Substitution analysis of a nanobody against a DUF5611 domain-containing protein

The target was a DUF5611 domain-containing protein from Euryarchaeota: MQEYPVKRTHIKVLPENITAKITEHFGAAPVEKDGWFTISYGALESMQVKLGDAKKSIIIATVSKQGIEDEQVILDTNKRFRRYLDDVTGYSTKERVKKAKSVE

The starting nanobody served as the initial baseline: EVQLVESGGGLVQPGGSLTLSCAASGFTFRDYDMAWYRQAPGKKRELVAYILLDGSTNYMKSVKGRFTISRDNAKNSVYLQMNSLRAEDTAVYYCAAADRFEDKFYWGQGTLVTVSS

In silico complex, binder last:
């Protein structure tokens, strides 16, 4: 599980964008349970996302599918995942990795 | 300048094991997804395993359960543990670093794995 801080310019829109950007980048409607928004897509068995504490970050947990036949499924999934993160957090991948921390 | 240097290839018997290593330089390693590809004679290059910068992994069906991809950000290295090797695993194995916004990779020079009696 990883926590990703959200850039100040994106905090106000985060409650809407955490799910709206799932639909935009993955084309899937997330299922909400206990504050977690969950999808399955491509090489992701699941991607679960929730608001972090103080609503200034997001927390993401992923489970990968086993044994993919089509490599384009892997490449497409991983590109969409990165674009979702950039769009929601407002940070580049380099900035997100620097600010991300593991949570239990 | 991006450099990816594979090592660990060689001749191995069917059912054997081999560990491939890839040392990376010229970029901030922890910011890149990494992959192993392979190319058998007369075939196009194909993905084997993919590891995201967060350590999440994807495996092609042909290697699932036999190969393990891993990374060590402190050593700027990615690895491929290959077990239960078969003749069809014979190929040149390439380390690759994925550009985050493009459908392109930076490639190593390759290391040959031959699985034969």
């Amino acid at each position: 599980m990883q926590e990703y801080p959200v850039k100040r310019t994106h905090i106000k829109v985060l409650p809407e964008n955490i799910t709206a950007k799932i639909t935009e980048h993955f084309g899937a409607a997330p299922v909400e349970k206990d504050g977690w928004f969950t999808i399955s897509y491509g090489a992701l068995e699941s991607m679960q996302v929730k608001l972090g504490d103080a609503k200034k970050s997001i927390i993401i947990a992923t489970v990968s599918k086993q044994g993919i036949e089509d490599e384009q499924v892997i490449l497409d999934t991983n590109k969409r995942f990165r674009r979702y993160l950039d769009d929601v957090t407002g940070y580049s991948t380099k900035e997100r990795v620097k600010k991300a921390k593991s949570v239990e | 300048e991006v450099q990816l240097v594979e090592s660990g290839g060689g001749l191995v018997q069917p059912g054997g094991s081999l560990t491939l290593s890839c040392a990376a330089s010229g970029f901030t390693f922890r910011d890149y997804d990494m992959a192993w590809y392979r190319q058998a004679p007369g075939k196009k290059r194909e993905l084997v395993a993919y590891i995201l910068l967060d350590g999440s992994t994807n495996y092609m069906k042909s290697v699932k359960g036999r190969f393990t991809i891993s990374r060590d950000n402190a050593k700027n290295s990615v690895y491929l543990q290959m077990n239960s090797l078969r003749a069809e695993d014979t190929a040149v194995y390439y380390c690759a670093a994925a550009d985050r916004f493009e459908d392109k990779f930076y490639w190593g020079q390759g290391t040959l794995v031959t699985v034969s009696s």

All structures and changes in binding were computed predictions, and none was checked by experiment.

N58D, in CDR2, was predicted to be severely damaging. The asparagine had rested against target I74 and hydrogen-bonded to target N78, whereas the aspartate design could not be placed reliably. The side chains are similar in size, which suggested that the site needed a hydrogen-bond donor or disfavored a negative charge.

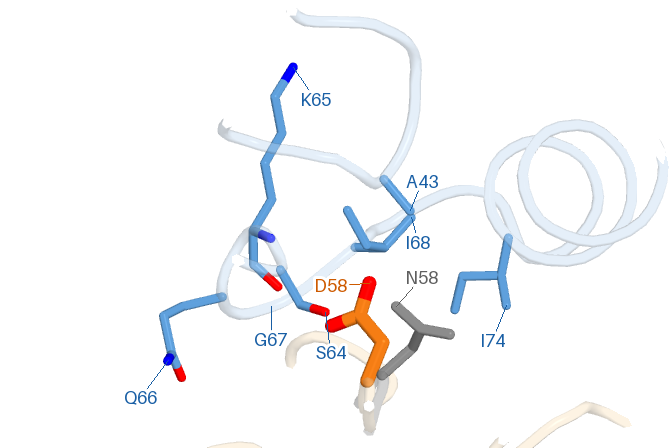
N58D overlaid on the baseline pose, with the old side chain gray, the new one orange and target residues, including I68 and I74, blue. Only one of the repeated predictions is pictured each time, with dashes for its possible hydrogen bonds; the text follows the consensus of the predictions, so the two can differ.

S56F+Y59F, also in CDR2, was predicted to be damaging. Where serine had grazed target T62 and S64, F56 packed against both and against target L44, while F59 kept the backbone bond to target I68 and added one to G67. Other contacts formed too, but binder Y50 lost its hydrogen bond to target R82. The contacts did not clearly explain the decline.

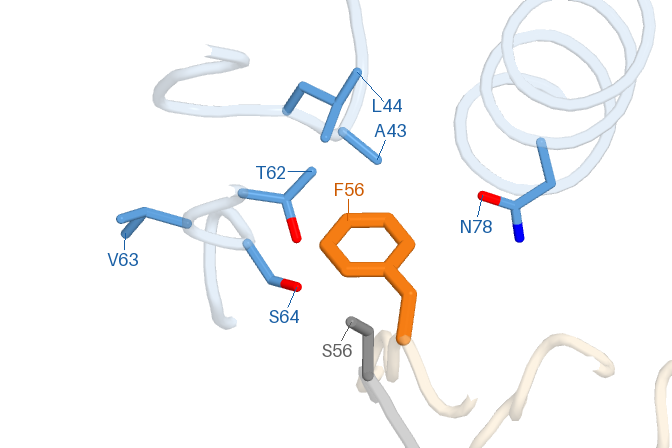
S56F with target L44, T62 and S64.

The prediction for D54P+T57Q was strongly damaging. These CDR2 residues had only brushed target Y4 and S64, respectively, yet no dependable complex emerged. Proline may have distorted the loop, although its effect was not separated from that of the glutamine.

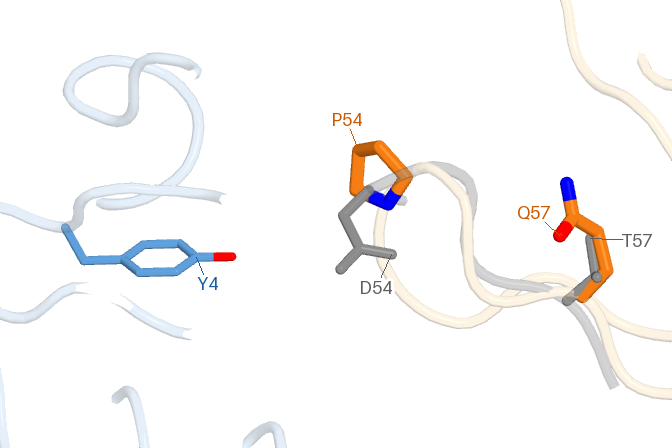
D54P+T57Q overlaid on the baseline pose near target Y4.

L53Y was predicted to be highly damaging. This CDR2 leucine had no persistent target contact, and tyrosine left the binding mode uncertain. With no lost contact to account for the result, poor accommodation of the larger ring was one possibility.

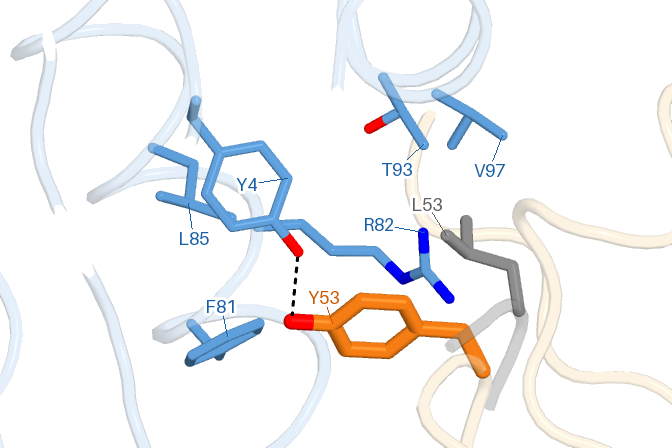
L53Y among target F81, R82, T93 and V97.

D31R+Y59R was predicted to be severely damaging. D31 in CDR1 had no stable partner, while Y59 in CDR2 had paired its backbone with that of target I68, and the new design had no reliable placement. Arginine can form the same backbone bond, so added charge or altered loop support may have mattered more.

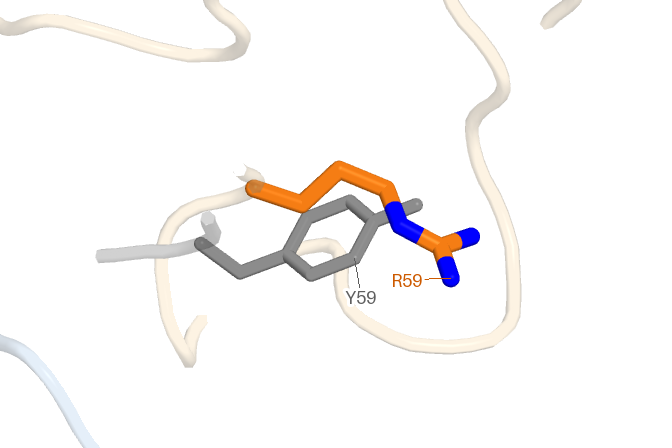
Y59R, with no target residue near enough to be drawn.

For R30N+F105R, the predicted effect was strongly damaging. R30 in CDR1 had not engaged the target consistently, but F105 in CDR3 had lain against target L75. Placing a charge beside that leucine could have contributed to the lack of a well-defined complex.

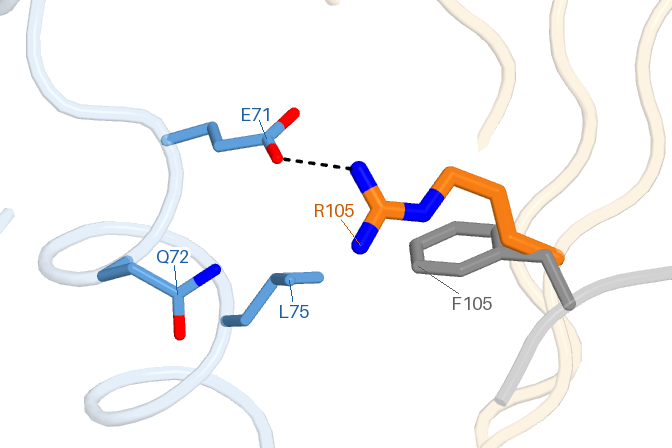
F105R beside target E71, Q72 and L75.

L52N was predicted to be tolerated, with essentially no change, and was not retained. At this CDR2 position, a hydrogen bond to target N78 replaced packing against it, apparently an even exchange. Elsewhere, binder D54 gained contact with target F81, and binder R100 lost its salt bridge to target D86.

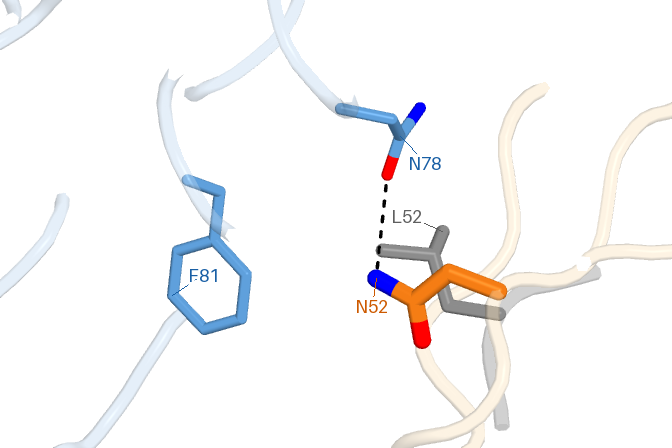
L52N with target N78 and F81.

D103W, in CDR3, was predicted to be very damaging. The aspartate had packed against target K79 and formed a salt bridge with it. A bulky, neutral tryptophan cannot pair charges in this way, which may explain why no convincing pose was found.

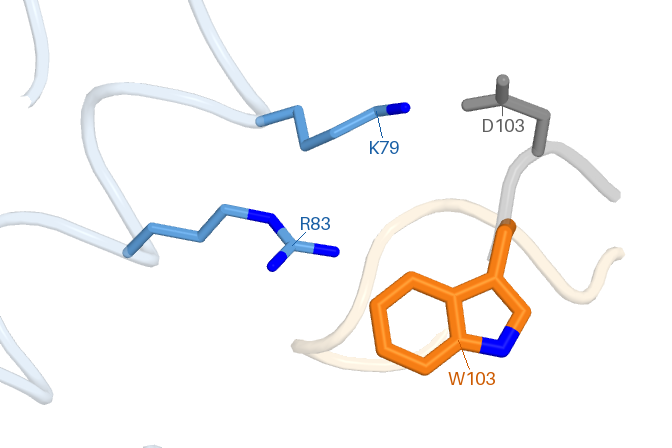
D103W overlaid on the baseline pose near target K79 and R83.

D31S+N58D+R100E was predicted to be severely damaging. No reliable complex formed, so the contacts of binder N58 with target I74 and N78, and of CDR3 residue R100 with target R82 and D86, could not be recovered. D31 had no steady contact to lose. Glutamate might repel target D86, but N58D alone had already been very harmful.

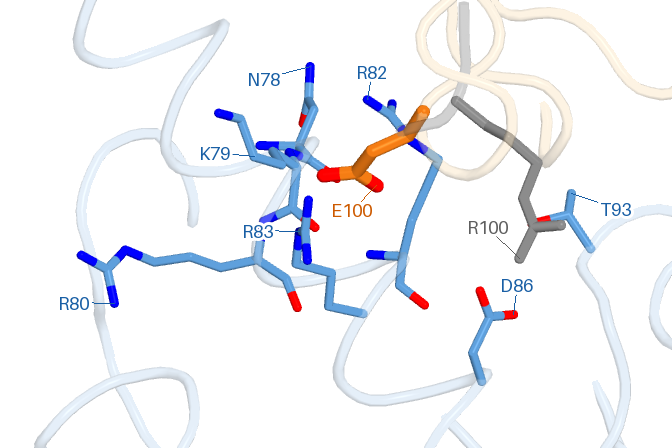
R100E overlaid on the baseline pose near target R82, R83 and D86.

R30Y+R100H+F105Y was predicted to be advantageous and became the baseline. Unlike the arginine before it, Y30 packed against target V97 and K101 and hydrogen-bonded to the latter. H100 gave up the salt bridge to target D86 but packed against and hydrogen-bonded to target R82, while Y105 only skimmed target L75. The new CDR1 contacts may have outweighed these losses, although no substitution was tested alone.

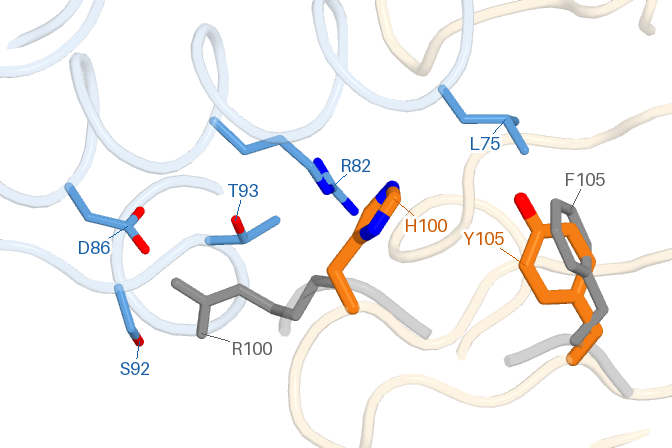
R100H+F105Y with target L75, R82 and D86.

Against this baseline, D33Y+Y50N+D103Y was predicted to be strongly damaging. D33 in CDR1 had lightly touched target R82, Y50 in CDR2 had covered target I74, L75 and N78, and D103 had paired with target K79. The pose became uncertain, plausibly because the design shed both aromatic packing and acidic groups facing a helix with basic side chains.

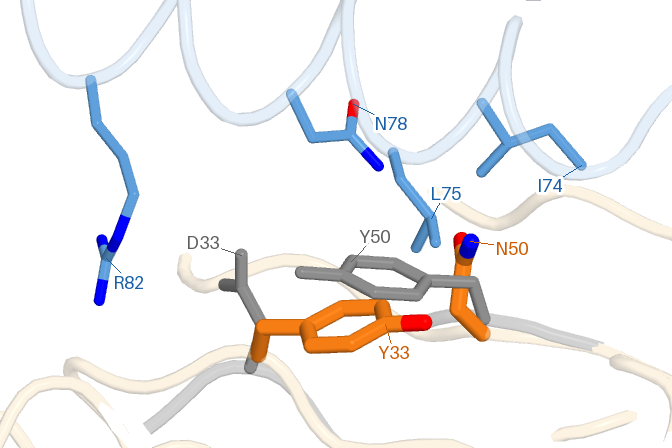
D33Y+Y50N overlaid on the baseline pose near target I74, L75, N78 and R82.

A severely damaging effect was predicted for Y50K+N58D+D103S. The substitutions put charges where binder Y50 and N58 had met target I74 and N78, and removed the acid paired with target K79. Any of these could have contributed to the absence of a credible binding mode.

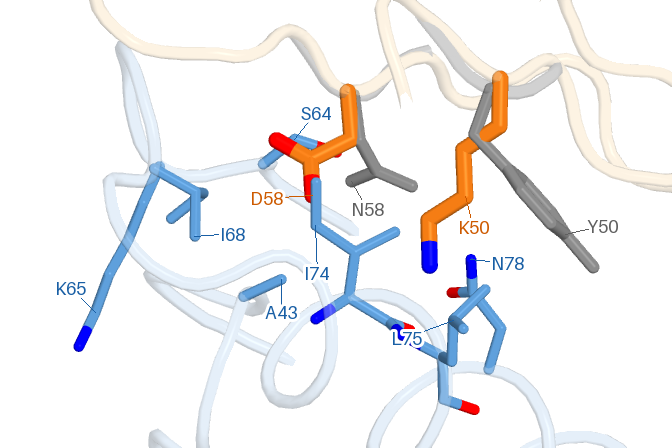
Y50K+N58D overlaid on the baseline pose near target I74, L75 and N78.

Y30D+D31W+D103W was predicted to be damaging. The nanobody adopted a different pose, in which D30 formed a salt bridge with target K101 but lacked the tyrosine's contact with target V97, and W31 leaned on target K94. W103 packed against target Q72, L75, D76 and K79, with hydrogen bonds to Q72. This broader contact apparently did not compensate for the altered pose and the lost salt bridge to target K79.

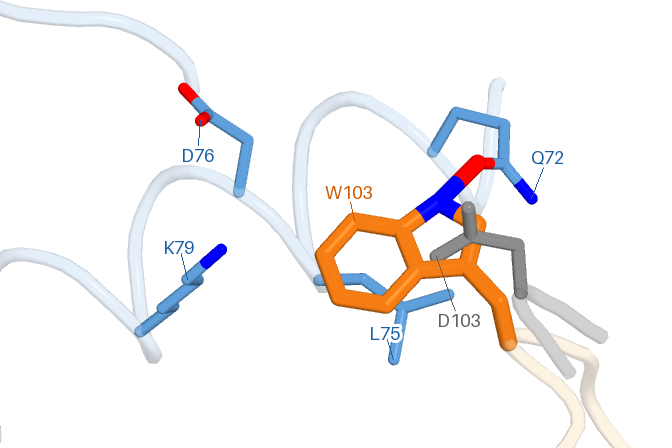
D103W with target Q72, L75, D76 and K79, with the baseline binder overlaid on the new pose.

D31Q+F101D was predicted to be advantageous, and both substitutions entered the baseline. Each position had made only glancing contact near target T93. Q31 now packed against target K94 and hydrogen-bonded to its backbone, while D101 in CDR3 bonded to the target T93 side chain and the T93 and K94 backbone. Aspartate suits the exposed amides at the start of a helix, which may have offset its proximity to the like-charged target D86. Binder Y32, L53 and T57 also gained contacts with target K94, V97 and Q66, respectively, and neither substitution could be credited alone.

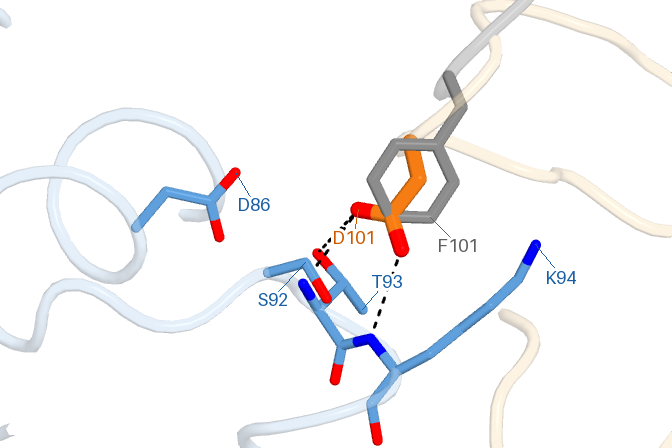
F101D with target D86, S92, T93 and K94.

Y32F+D54L+T57V was predicted to be highly damaging. Binder Y32 had rested on target K94 and binder D54 on target Q2, while the T57 backbone had bonded to target Q66. The new design gave no trustworthy pose. Each substitution removed a polar group from CDR1 or CDR2, but the contacts did not show which loss mattered.

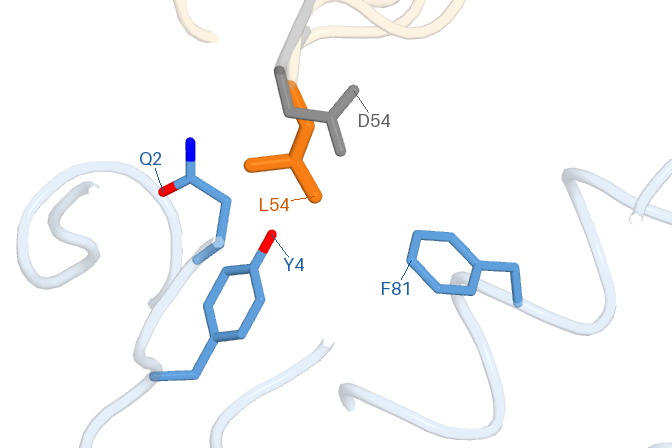
D54L overlaid on the baseline pose near target Q2, Y4 and F81.

For Q31R+D33S, the prediction was severely damaging. Q31 had engaged target K94, and D33 formed a salt bridge with target R82 in this baseline. Making CDR1 more positive opposite these basic residues was a plausible reason that the complex became ill-defined.

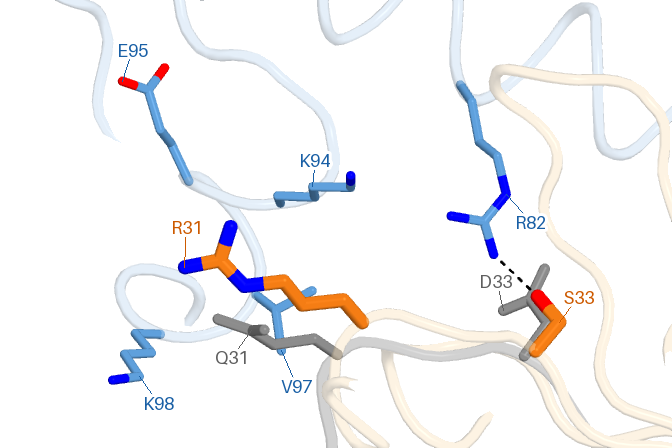
Q31R+D33S with target R82, K94, V97 and K98.

A98I, in CDR3, was predicted to be advantageous and was carried forward. Neither alanine nor isoleucine contacted the target consistently, but binder Q31 gained packing against target V97, and the H100 backbone bonded to target R83. The effect therefore appeared indirect, perhaps arising from better support of the binding loops.

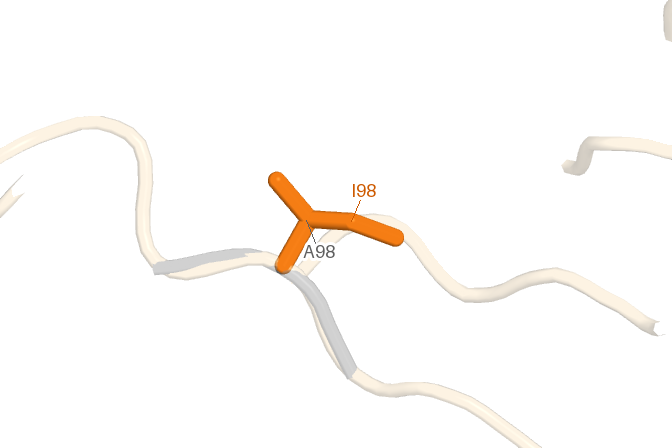
A98I, with no target residue near enough to be drawn.

D33W+Y50F+T57Q was predicted to be strongly damaging. D33 had paired with target R82, Y50 had packed against target I74, L75 and N78, and the T57 backbone had bonded to target S64 and Q66. No reliable arrangement replaced these contacts. Loss of the salt bridge was one candidate cause, though T57Q had also appeared in an earlier damaging design.

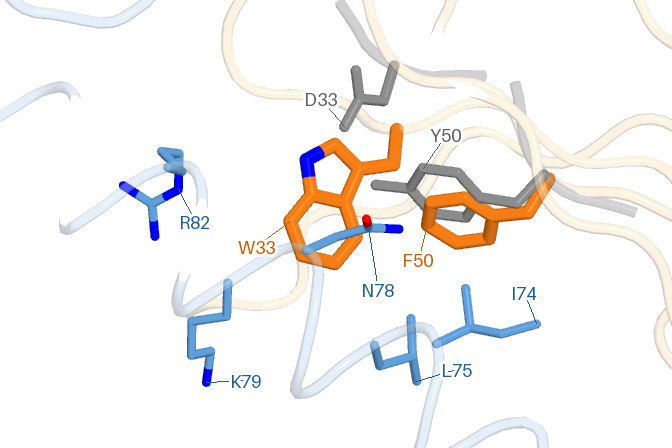
D33W+Y50F with target I74, L75, N78, K79 and R82.

The best design carried R30Y+D31Q+A98I+R100H+F101D+F105Y. It had a confidently modelled interface and a large predicted advantage over the starting nanobody.

Its sequence was: EVQLVESGGGLVQPGGSLTLSCAASGFTFYQYDMAWYRQAPGKKRELVAYILLDGSTNYMKSVKGRFTISRDNAKNSVYLQMNSLRAEDTAVYYCAAIDHDEDKYYWGQGTLVTVSS

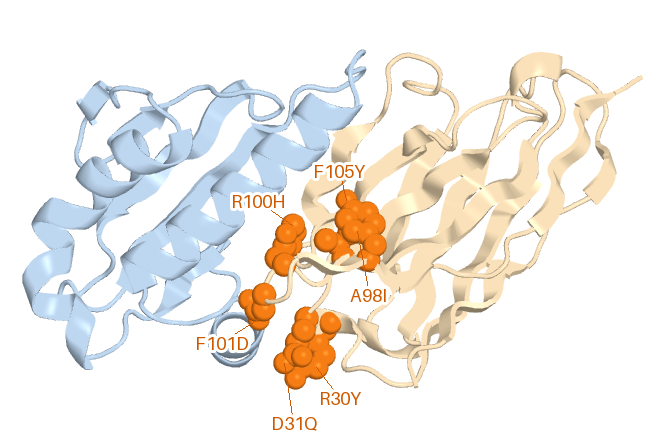
The whole final complex, with the target pale blue, the binder pale orange and side chains that differ from the start shown as orange spheres.

Overall, the predictions favored uncharged side chains against the target helix bearing I74, L75 and N78. The binder supplied L47, an aromatic Y50 and an amide at N58, and either leucine or asparagine served at position 52. Acidic residues were favored opposite the basic part of that helix, with binder D33 meeting target R82 and binder D103 meeting target K79 and R83. Along target S64 to E69, binder T57, Y59 and K61 provided backbone hydrogen bonds, supported by packing from framework M60 and K64 and a salt bridge from K61 to target E69.

Around target T93, K94 and V97, the favored combination was aromatic packing from binder Y30 and Y32, hydrogen bonds from Q31 and D101, and a salt bridge from D99. Binder H100 lay against target R82, and isoleucine was preferred to alanine at binder position 98. The predictions disfavored aspartate at binder position 58, tyrosine at 53 and tryptophan at 103, as well as combinations that placed arginine at 31 or replaced D33, Y50, D54, T57 or Y59. Extra contacts from bulky side chains did not by themselves signal better predicted binding.